# Binding the strands and loops of a phage distal tail protein

An exposed β-strand offers backbone hydrogen bonds, but water already satisfies them. A binder must replace that water while accommodating the neighboring side chains. On this target, a distal tail protein from an unclassified Caudoviricetes phage, those neighbors include greasy aromatic rings, rigid prolines and charged arginines.

Target sequence: MKVTEPTDTINATAGATFAYNGEARLVHNAETIIDYTGWGIACHIRDHRGKLLSEVTCAWLDATRGLFTLTVAKADTVAWQPGRYYTDIQFTTPDGSVSVNTPPTTVIVRAGITHDV

Starting 88-residue minibinder: MTPKELALKLMRHNRKNIPDDPEFDKEIAEVENMSDEEFERTYPEIWGGMAEEYTIIKNEDGSITFRLQIDPNEPDEYLEITLTEERQ

Predicted complex (target, then binder):
């Protein structure tokens, strides 16, 4: 069953830190497995033709609880040209045999009003 | 659903939430006129790796949850990912 949200967009401001906290849960028969030690996380932001805007820094904050972060520092986002982009998150099992990507999500980048802070 | 059909579904959905965007309209039309083979060759970086079955939920607190099928032979198993903006 697919559920489509009214807003499939992430809003971002050029020159501001891009930062998200993430929680992963593997669910089987209504039971949750939360230890993701050894799992890989990757995230790119690209335009519609696949040109890389940024490689998002992905890190497990606590893999034993499925907690991770996605960041792009403001020093890197200052170069973001306003516009519409796409992103997804790829998770890879510890042995590398399986990778799963989230559906593409739209990233709307707008210019900042306040500069150099 | 083919990768092109899914992409068009998502693009049309997103277009409804964006007022007057002629460049988006052109992008949608360009995709509509592609064969599936041409689409997959042109846009592999965006549309080529998607899980075959998924759910997207926008939560009341503004966070977004994805539910992704990992193994098509295990329909009661899925990976659930919730994202929350840190700078709130």
């Amino acid at each position: 069953m697919k559920v489509t949200e009214p807003t499939d967009t992430i809003n971002a401001t050029a020159g501001a830190t891009f930062a998200y906290n993430g929680e992963a849960r593997l669910v089987h028969n209504a039971e949750t497995i939360i230890d993701y030690t050894g799992w890989g996380i990757a995230c790119h932001i690209r335009d519609h033709r696949g040109k890389l805007l940024s490689e998002v820094t992905c890190a497990w904050l606590d893999a034993t609880r499925g907690l991770f972060t996605l960041t792009v520092a403001k020093a890197d986002t200052v170069a973001w040209q306003p516009g519409r982009y796409y992103t997804d998150i790829q998770f890879t099992t510890p042995d590398g045999s399986v990778s799963v990507n989230t559906p593409p999500t739209t990233v709307i980048v707008r210019a900042g009003i306040t500069h150099d802070v | 659903m083919t990768p092109k059909e899914l992409a068009l579904k998502l693009m049309r959905h997103n277009r409804k939430n964006i007022p007057d965007d002629p460049e988006f309209d052109k992008e949608i039309a360009e995709v509509e006129n592609m064969s599936d083979e041409e689409f997959e060759r042109t846009y592999p970086e965006i549309w080529g790796g998607m899980a075959e079955e998924y759910t997207i939920i926008k939560n009341e607190d503004g966070s977004i949850t994805f539910r992704l099928q990992i193994d098509p032979n295990e329909p009661d198993e899925y990976l659930e990912i919730t994202l929350t903006e840190e700078r709130q």

All structures and binding effects described here are computed, with none measured in the lab.

The binder's third strand initially pairs with the target's backbone between Ala19 and Asn29. Its first two strands cover target Thr102 and Pro103, while its helices reach target His48, Arg84 and Tyr86. Each variant is compared with the parent sequence, the best design so far, and its mutations carry forward only if it ranks higher.

## Lys26Ala, Tyr43Phe and Ile81Val

These mutations yield a binder predicted to grip the target less firmly than the parent sequence. In the parent, loop residue Tyr43 rests against target His48 and Arg49, third-strand Ile81 meets target Ala24, Phe68 and Phe91, and Lys26 has no steady partner. All three side chains shrink, but the variant has no reliable pose to show which change matters.

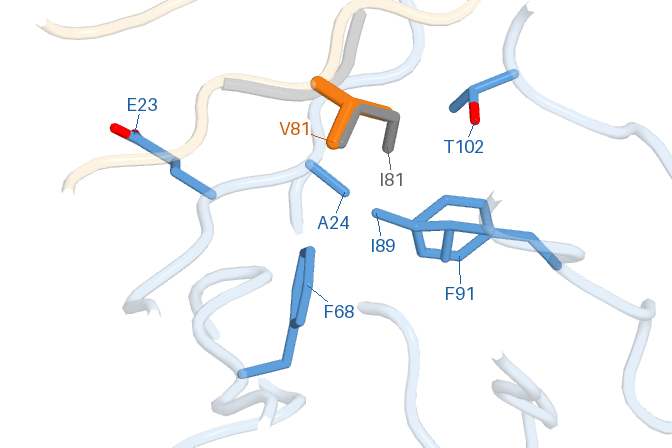
Ile81Val near target Ala24, Phe68 and Phe91, with the old side chain gray, the new one orange and target residues blue. Dashes in these pictures mark polar contacts in a single prediction; the text counts only contacts that most of the models share.

## Glu27Tyr, Leu68Glu, Glu80Gln and Ile81Met

This set renders the binder less potent in predicted binding. It removes the charges that pair binder Glu27 with target Arg84 and binder Glu80 with target Arg25, and puts a charge where binder Leu68 covers target Thr102. Any of these could hurt, as could the more flexible methionine, but the new geometry is uncertain.

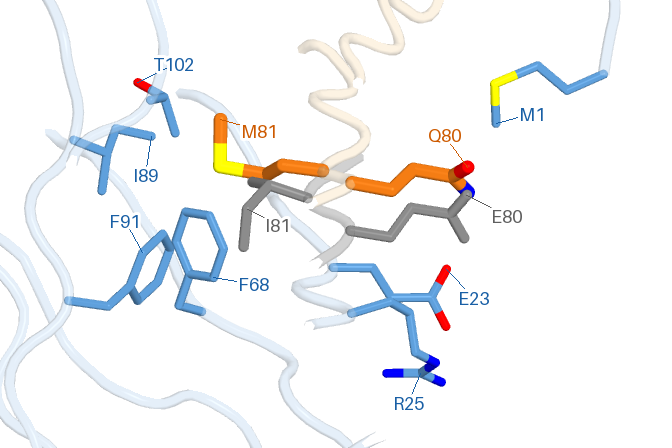
Ile81Met and Glu80Gln beside target Arg25, Phe68 and Phe91.

## His13Glu, Glu30Ser and Glu85Arg

With these mutations, the binder likely ranks below the parent sequence. First-helix His13 hydrogen-bonds to target Asp8, which might repel a glutamate. Serine cannot keep Glu30's salt bridge to target Arg49, and Arg85 reverses a charge beside target Tyr20. No dependable pose is available to check these explanations.

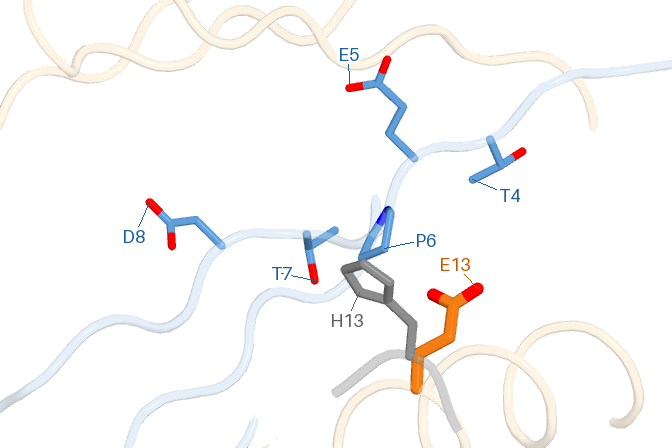
His13Glu near target Pro6, Thr7 and Asp8.

## Tyr43Asp, Phe66Gln and Asp76Leu

This variant is expected to hold the target less firmly than its parent. Its placement is unresolved, but it lacks the rings that binder Tyr43 lays against target His48 and binder Phe66 against target Thr102 and Pro103. Loop residue Asp76 bonds to target Asn29 through its backbone, which leucine could in principle still do.

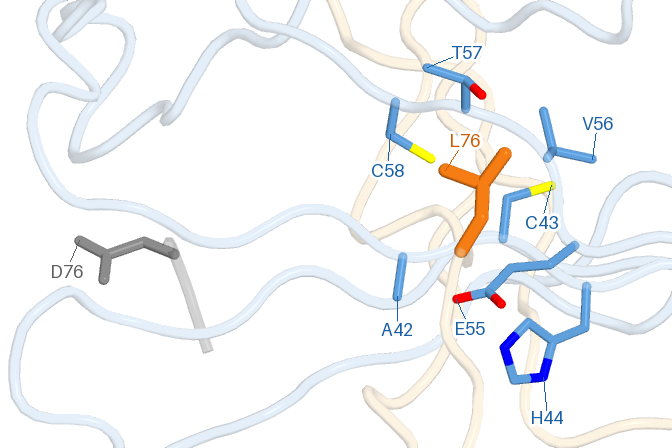
Asp76Leu, with the variant laid onto the earlier design's pose and target His44, Glu55 and Thr57 drawn.

## Glu27Gln, Ile46Trp and Ile57Pro

Together, these mutations lower predicted binding potency. Fourth-helix Ile46 sits against target Tyr86 and Pro104, where tryptophan may be too bulky. Gln27 gives up the charge facing target Arg84, and proline may distort the binder's first strand. The variant cannot be placed with confidence, so these remain inferences.

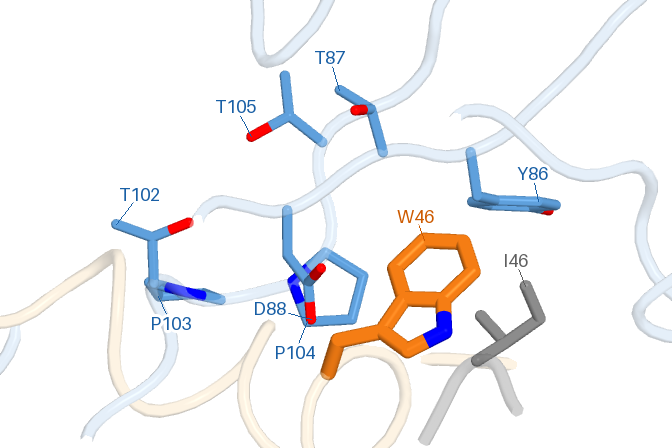
Ile46Trp, with the variant laid onto the earlier design's pose, near target Tyr86 and Pro104.

## Met50Gln, Phe66Tyr, Thr84Ser and Glu86Leu

With this set, the binder probably falls below the parent sequence. Binder Met50 and Phe66 both lean on target Pro103, and their replacements bring polar groups that may suit its hydrocarbon ring poorly. Binder Thr84 and Glu86 pair with the target's backbone, but the uncertain pose leaves the fate of those bonds unknown.

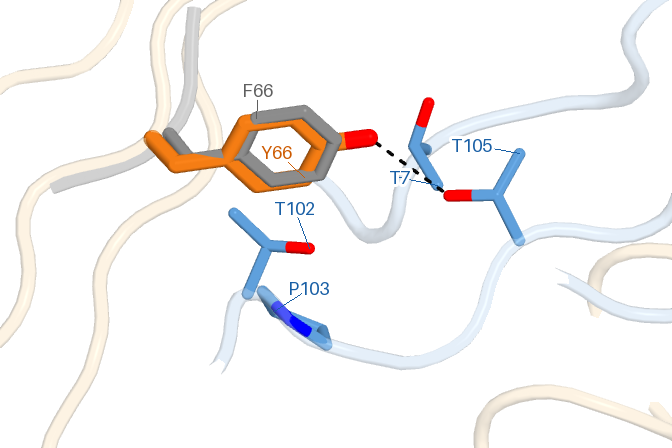
Phe66Tyr beside target Thr102, Pro103 and Thr105.

## Met50Gln, Thr82Tyr and Glu86Tyr

These mutations yield a weaker computed grip than the parent's. The binder again loses the methionine covering target Pro103 and Pro104. Large rings also arrive at positions whose backbones pair with target Glu23 and Ala19. Poorer packing and crowding are both plausible, though no trustworthy complex emerges.

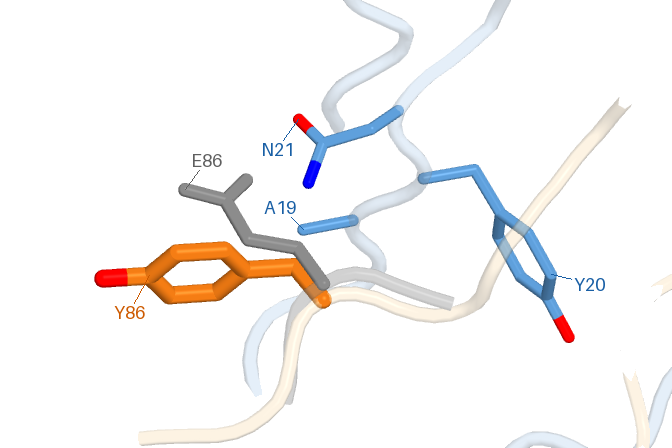
Glu86Tyr near target Ala19, Tyr20 and Asn21.

## Glu30Trp, Ile56Met and Glu85Gln

This trio is predicted to make the binder less potent. Trp30 cannot form the parent's salt bridge with target Arg49, Met56 replaces a strand-favoring branched residue on target Pro103, and Gln85 removes a charge beside target Tyr20. The modelled arrangement is too doubtful to identify a cause.

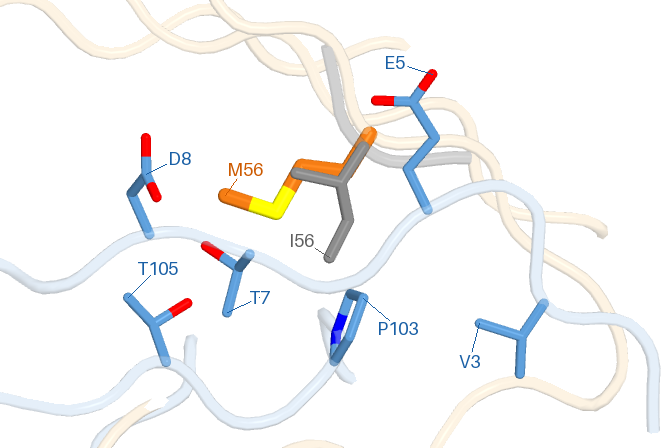
Ile56Met among target Val3, Pro103 and Thr105.

## Ile57His, Tyr78Arg and Glu86Gln

With these mutations, the binder likely ranks alongside the parent sequence, which stays in place. Arg78 keeps tyrosine's backbone bond and packing with target Val27, suggesting that a ring is dispensable there. Gln86 adds a hydrogen bond to target Asn21 without an evident overall gain, and binder position 57 still has no steady partner.

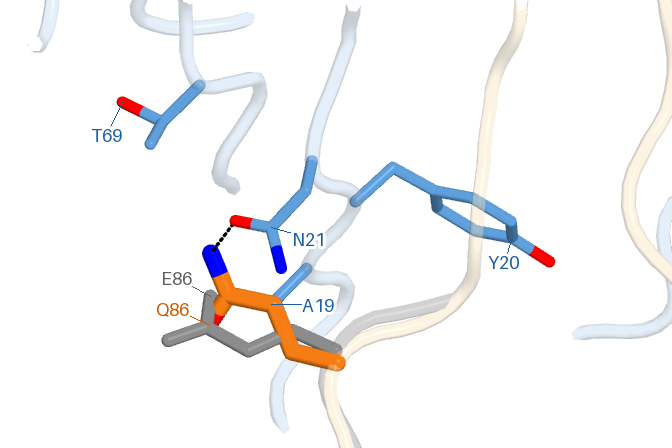
Glu86Gln beside target Ala19, Tyr20 and Asn21.

## Ala51Asn, Ile81Asn and Glu85Val

This combination yields a binder expected to grip less firmly. Asparagine replaces the isoleucine facing target Phe68 and Phe91, and burying an amide without hydrogen-bond partners is usually costly. However, the pose is unreliable, and the other mutations, near target Asn101 and Tyr20, may contribute.

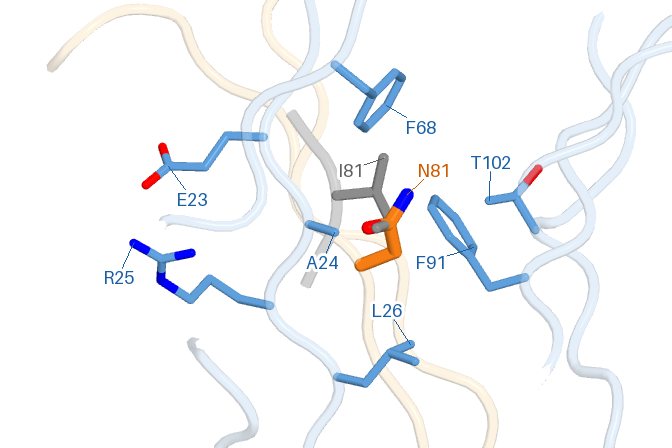
Ile81Asn near target Ala24, Phe68 and Phe91.

## His13Asn, Tyr54Phe, Thr55Glu and Glu77Leu

These mutations render the binder more potent in predicted binding, and all enter the parent sequence. On the first strand, Phe54 keeps target Pro103 and also reaches target Met1 and Val3, while the previously unengaged Glu55 forms a salt bridge with target Lys2. Third-strand Leu77 settles against target Leu26 and His28, which glutamate only grazed. These gains plausibly outweigh the loss of binder His13's hydrogen bond to target Asp8.

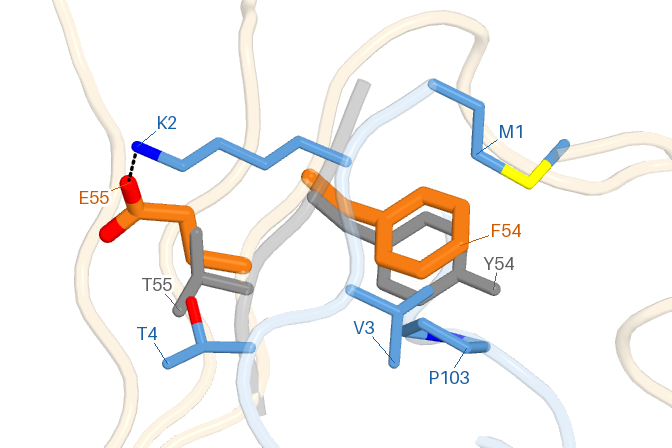
Tyr54Phe and Thr55Glu with target Met1, Lys2, Val3 and Pro103.

## Phe24Met, Phe66His and Thr82Ser

With this set, the binder likely ranks below its new parent. Met24 removes the second-helix ring lying on target Arg84, His66 makes the surface facing target Pro103 more polar, and Ser82 favors a strand less than threonine does. Without a credible pose, none can be singled out.

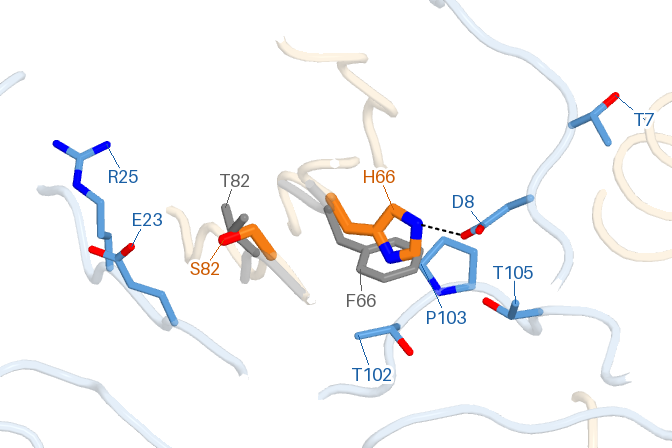
Phe66His and Thr82Ser with target Glu23, Thr102 and Pro103.

## Ala51Pro, Glu53His and Glu86Val

These loop mutations yield a firmer predicted grip and are carried forward. Pro51 rests on target Pro103, whereas alanine only brushed target Val100 and Asn101, and it may also stiffen the loop. Val86 keeps the backbone bond to target Ala19 while trading contact with target Asn21 for Tyr20. His53 finds no lasting partner.

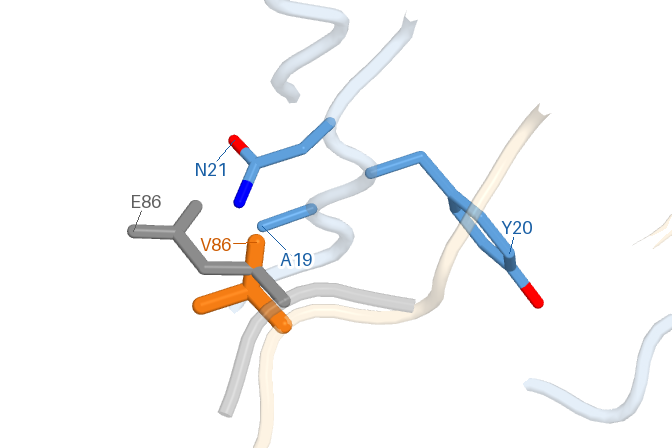
Glu86Val beside target Ala19, Tyr20 and Asn21.

## Leu6Arg, His53Glu and Ile81Val

This set renders the binder far more potent by prediction, making it the parent sequence. First-helix Arg6 lies against target Met1, whereas leucine only skimmed target Pro103 and Pro104. The restored Glu53 hydrogen-bonds to that methionine's backbone, and binder Lys9 and Leu10 now engage target Met1 and Val3. Val81 keeps target Phe68 and Phe91 but loses Ala24.

A better hold on the target's N-terminus may explain the gain. Ile81Val also appeared in a losing variant, so its own effect is unclear.

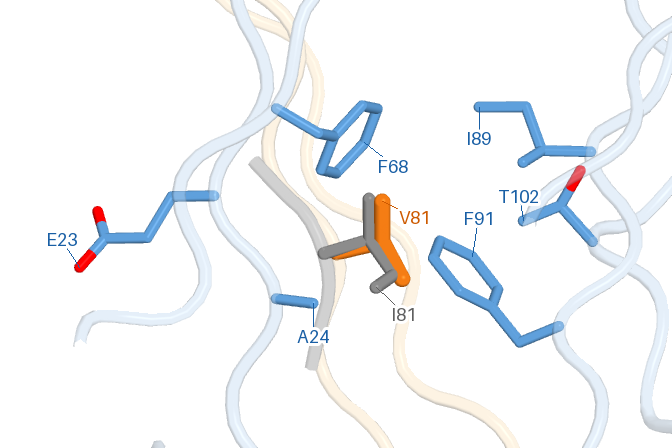
Ile81Val among target Ala24, Phe68, Ile89 and Phe91.

## Leu68Gln, Asp76Asn and Thr82His

With these mutations, the binder probably ranks below its parent. Second-strand Leu68 covers target Val100, Thr102 and Pro103, and glutamine exchanges that packing for a hydrogen bond to the backbone of target Asn101. Asn76 adds a bond to target Asn29, while His82 preserves strand pairing. The new bonds apparently cannot repay the lost packing, which includes contacts at the target's N-terminus.

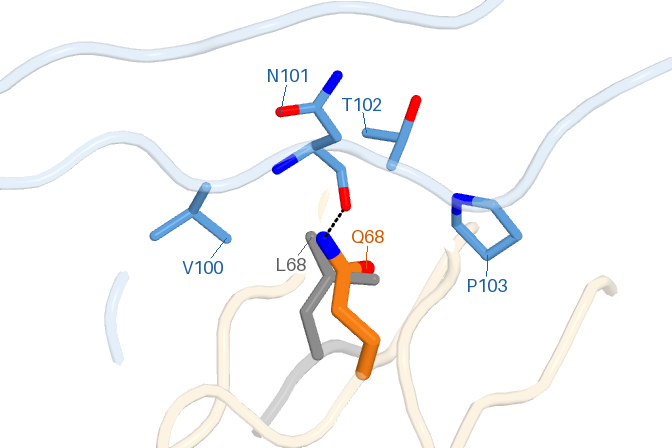
Leu68Gln beside target Val100, Asn101, Thr102 and Pro103.

## Asn13Ile, Glu27Ala and Leu79Ile

This trio yields a binder predicted to grip far less firmly. Ile13 touches target Val3 but forfeits asparagine's hydrogen bonds to target Glu5 and Thr7. Ala27 loses the salt bridge to target Arg84 and the hydrogen bond to target Tyr86. Ile79 shifts from target Tyr36 and Phe91 to Trp39. Both the missing polar links and the altered shape may contribute.

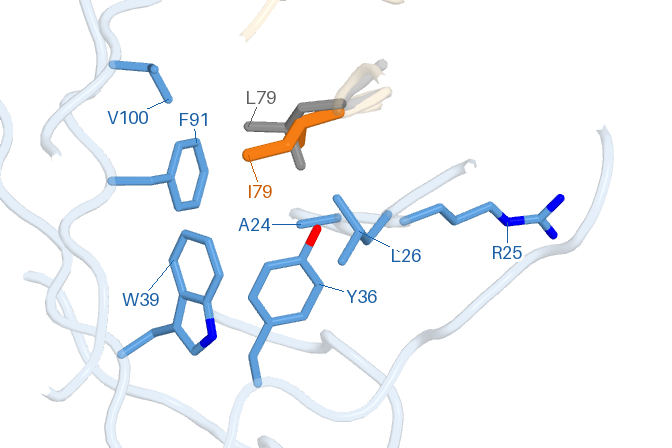
Leu79Ile near target Tyr36, Trp39 and Phe91.

## Phe24Met, Glu74Met and Leu79Tyr

These mutations leave the binder far less potent in computed binding. Met24 still lies on target Arg84, and Met74, like glutamate, only grazes target His28. Tyr79 changes more, leaving target Phe91 for Arg25, Leu26 and Val100 while retaining Tyr36. Its larger, more polar side chain may fit poorly. The first helix also loses contacts with target Met1 and Val3.

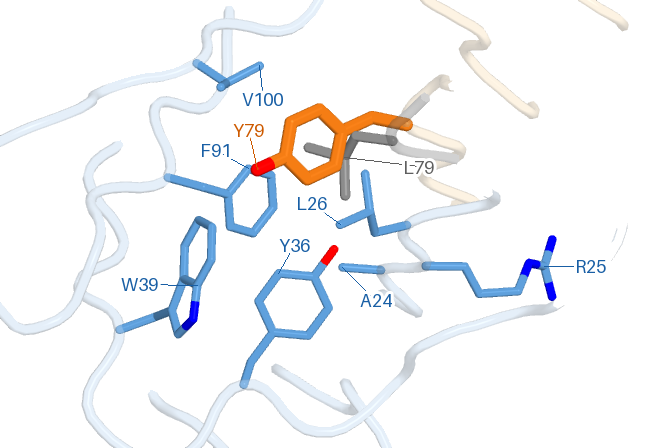
Leu79Tyr among target Leu26, Tyr36, Phe91 and Val100.

## Pro3Ala, Asn14Ser and Glu74Asp

With this set, the binder likely ranks above the parent sequence and replaces it. The shorter loop residue Asp74 turns a glancing contact with target His28 into a hydrogen bond, a plausible source of the gain. Ser14 keeps asparagine's bond to target Thr106 but drops the one to Thr7. Ala3, like the proline before it, has no steady contact to explain an effect.

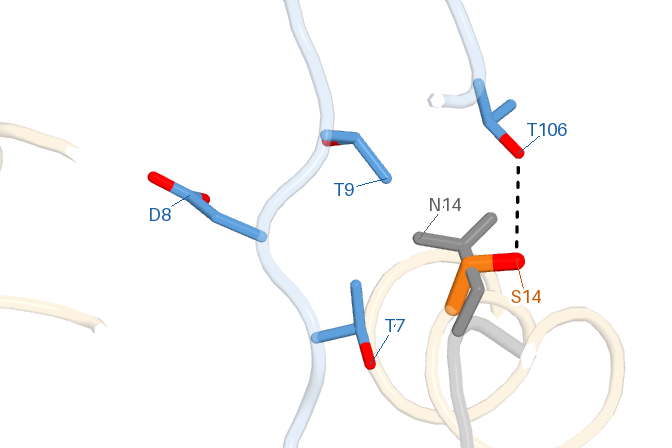
Asn14Ser near target Thr7, Asp8 and Thr106.

## Glu27Met, Lys58Arg and Tyr78Glu

These mutations yield a far weaker predicted grip than the parent's. Met27 still touches target His48 but cannot reproduce glutamate's links to target Arg84 and Tyr86. First-strand Arg58 moves from target Thr4 and Asp8 to Pro6 and Thr7. Glu78 keeps its backbone bond to target Val27 but loses the packing that both tyrosine and arginine supplied. These changes may compound one another.

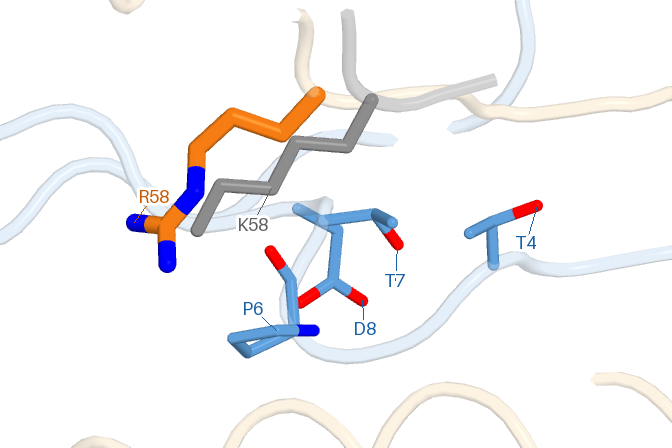
Lys58Arg beside target Thr4, Pro6, Thr7 and Asp8.

## What this target wants from a binder

The best design is the parent sequence as it stands after Pro3Ala, Asn14Ser and Glu74Asp, and it is predicted to bind far better than the start. It also carries Leu6Arg, His13Asn, Ala51Pro, Tyr54Phe, Thr55Glu, Glu77Leu, Ile81Val and Glu86Val.

Final sequence: MTAKERALKLMRNSRKNIPDDPEFDKEIAEVENMSDEEFERTYPEIWGGMPEEFEIIKNEDGSITFRLQIDPNDPDLYLEVTLTEVRQ

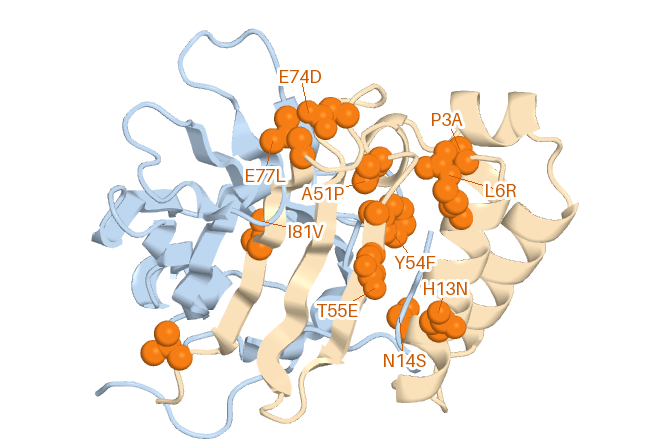
The final complex, with the target pale blue, the binder pale orange and side chains that differ from the start as orange spheres.

Because the mutations came in groups, preferences at single positions are inferences. The predictions favor a third strand paired along the target's backbone, with aliphatic side chains at binder positions 77, 79, 81 and 83 covering target Leu26, Phe68, Ile89 and Phe91. They also favor nonpolar cover for target Pro103, supplied by binder Pro51, Phe54, Ile56, Phe66 and Leu68, and a first helix and strand that hold the target's N-terminus.

Around this packing, the favored binder has well-placed polar groups: Glu27 for target Arg84 and Tyr86, Asp74 for target His28, and small polar residues at 13 and 14 near target Thr7 and Thr106.

The predictions argue against removing binder Glu27's charge, adding polarity at binder positions 50, 66, 68 or 81, and reshaping binder Leu79 into isoleucine or tyrosine. They favor adding hydrogen bonds at the rim of the interface while keeping its nonpolar center covered.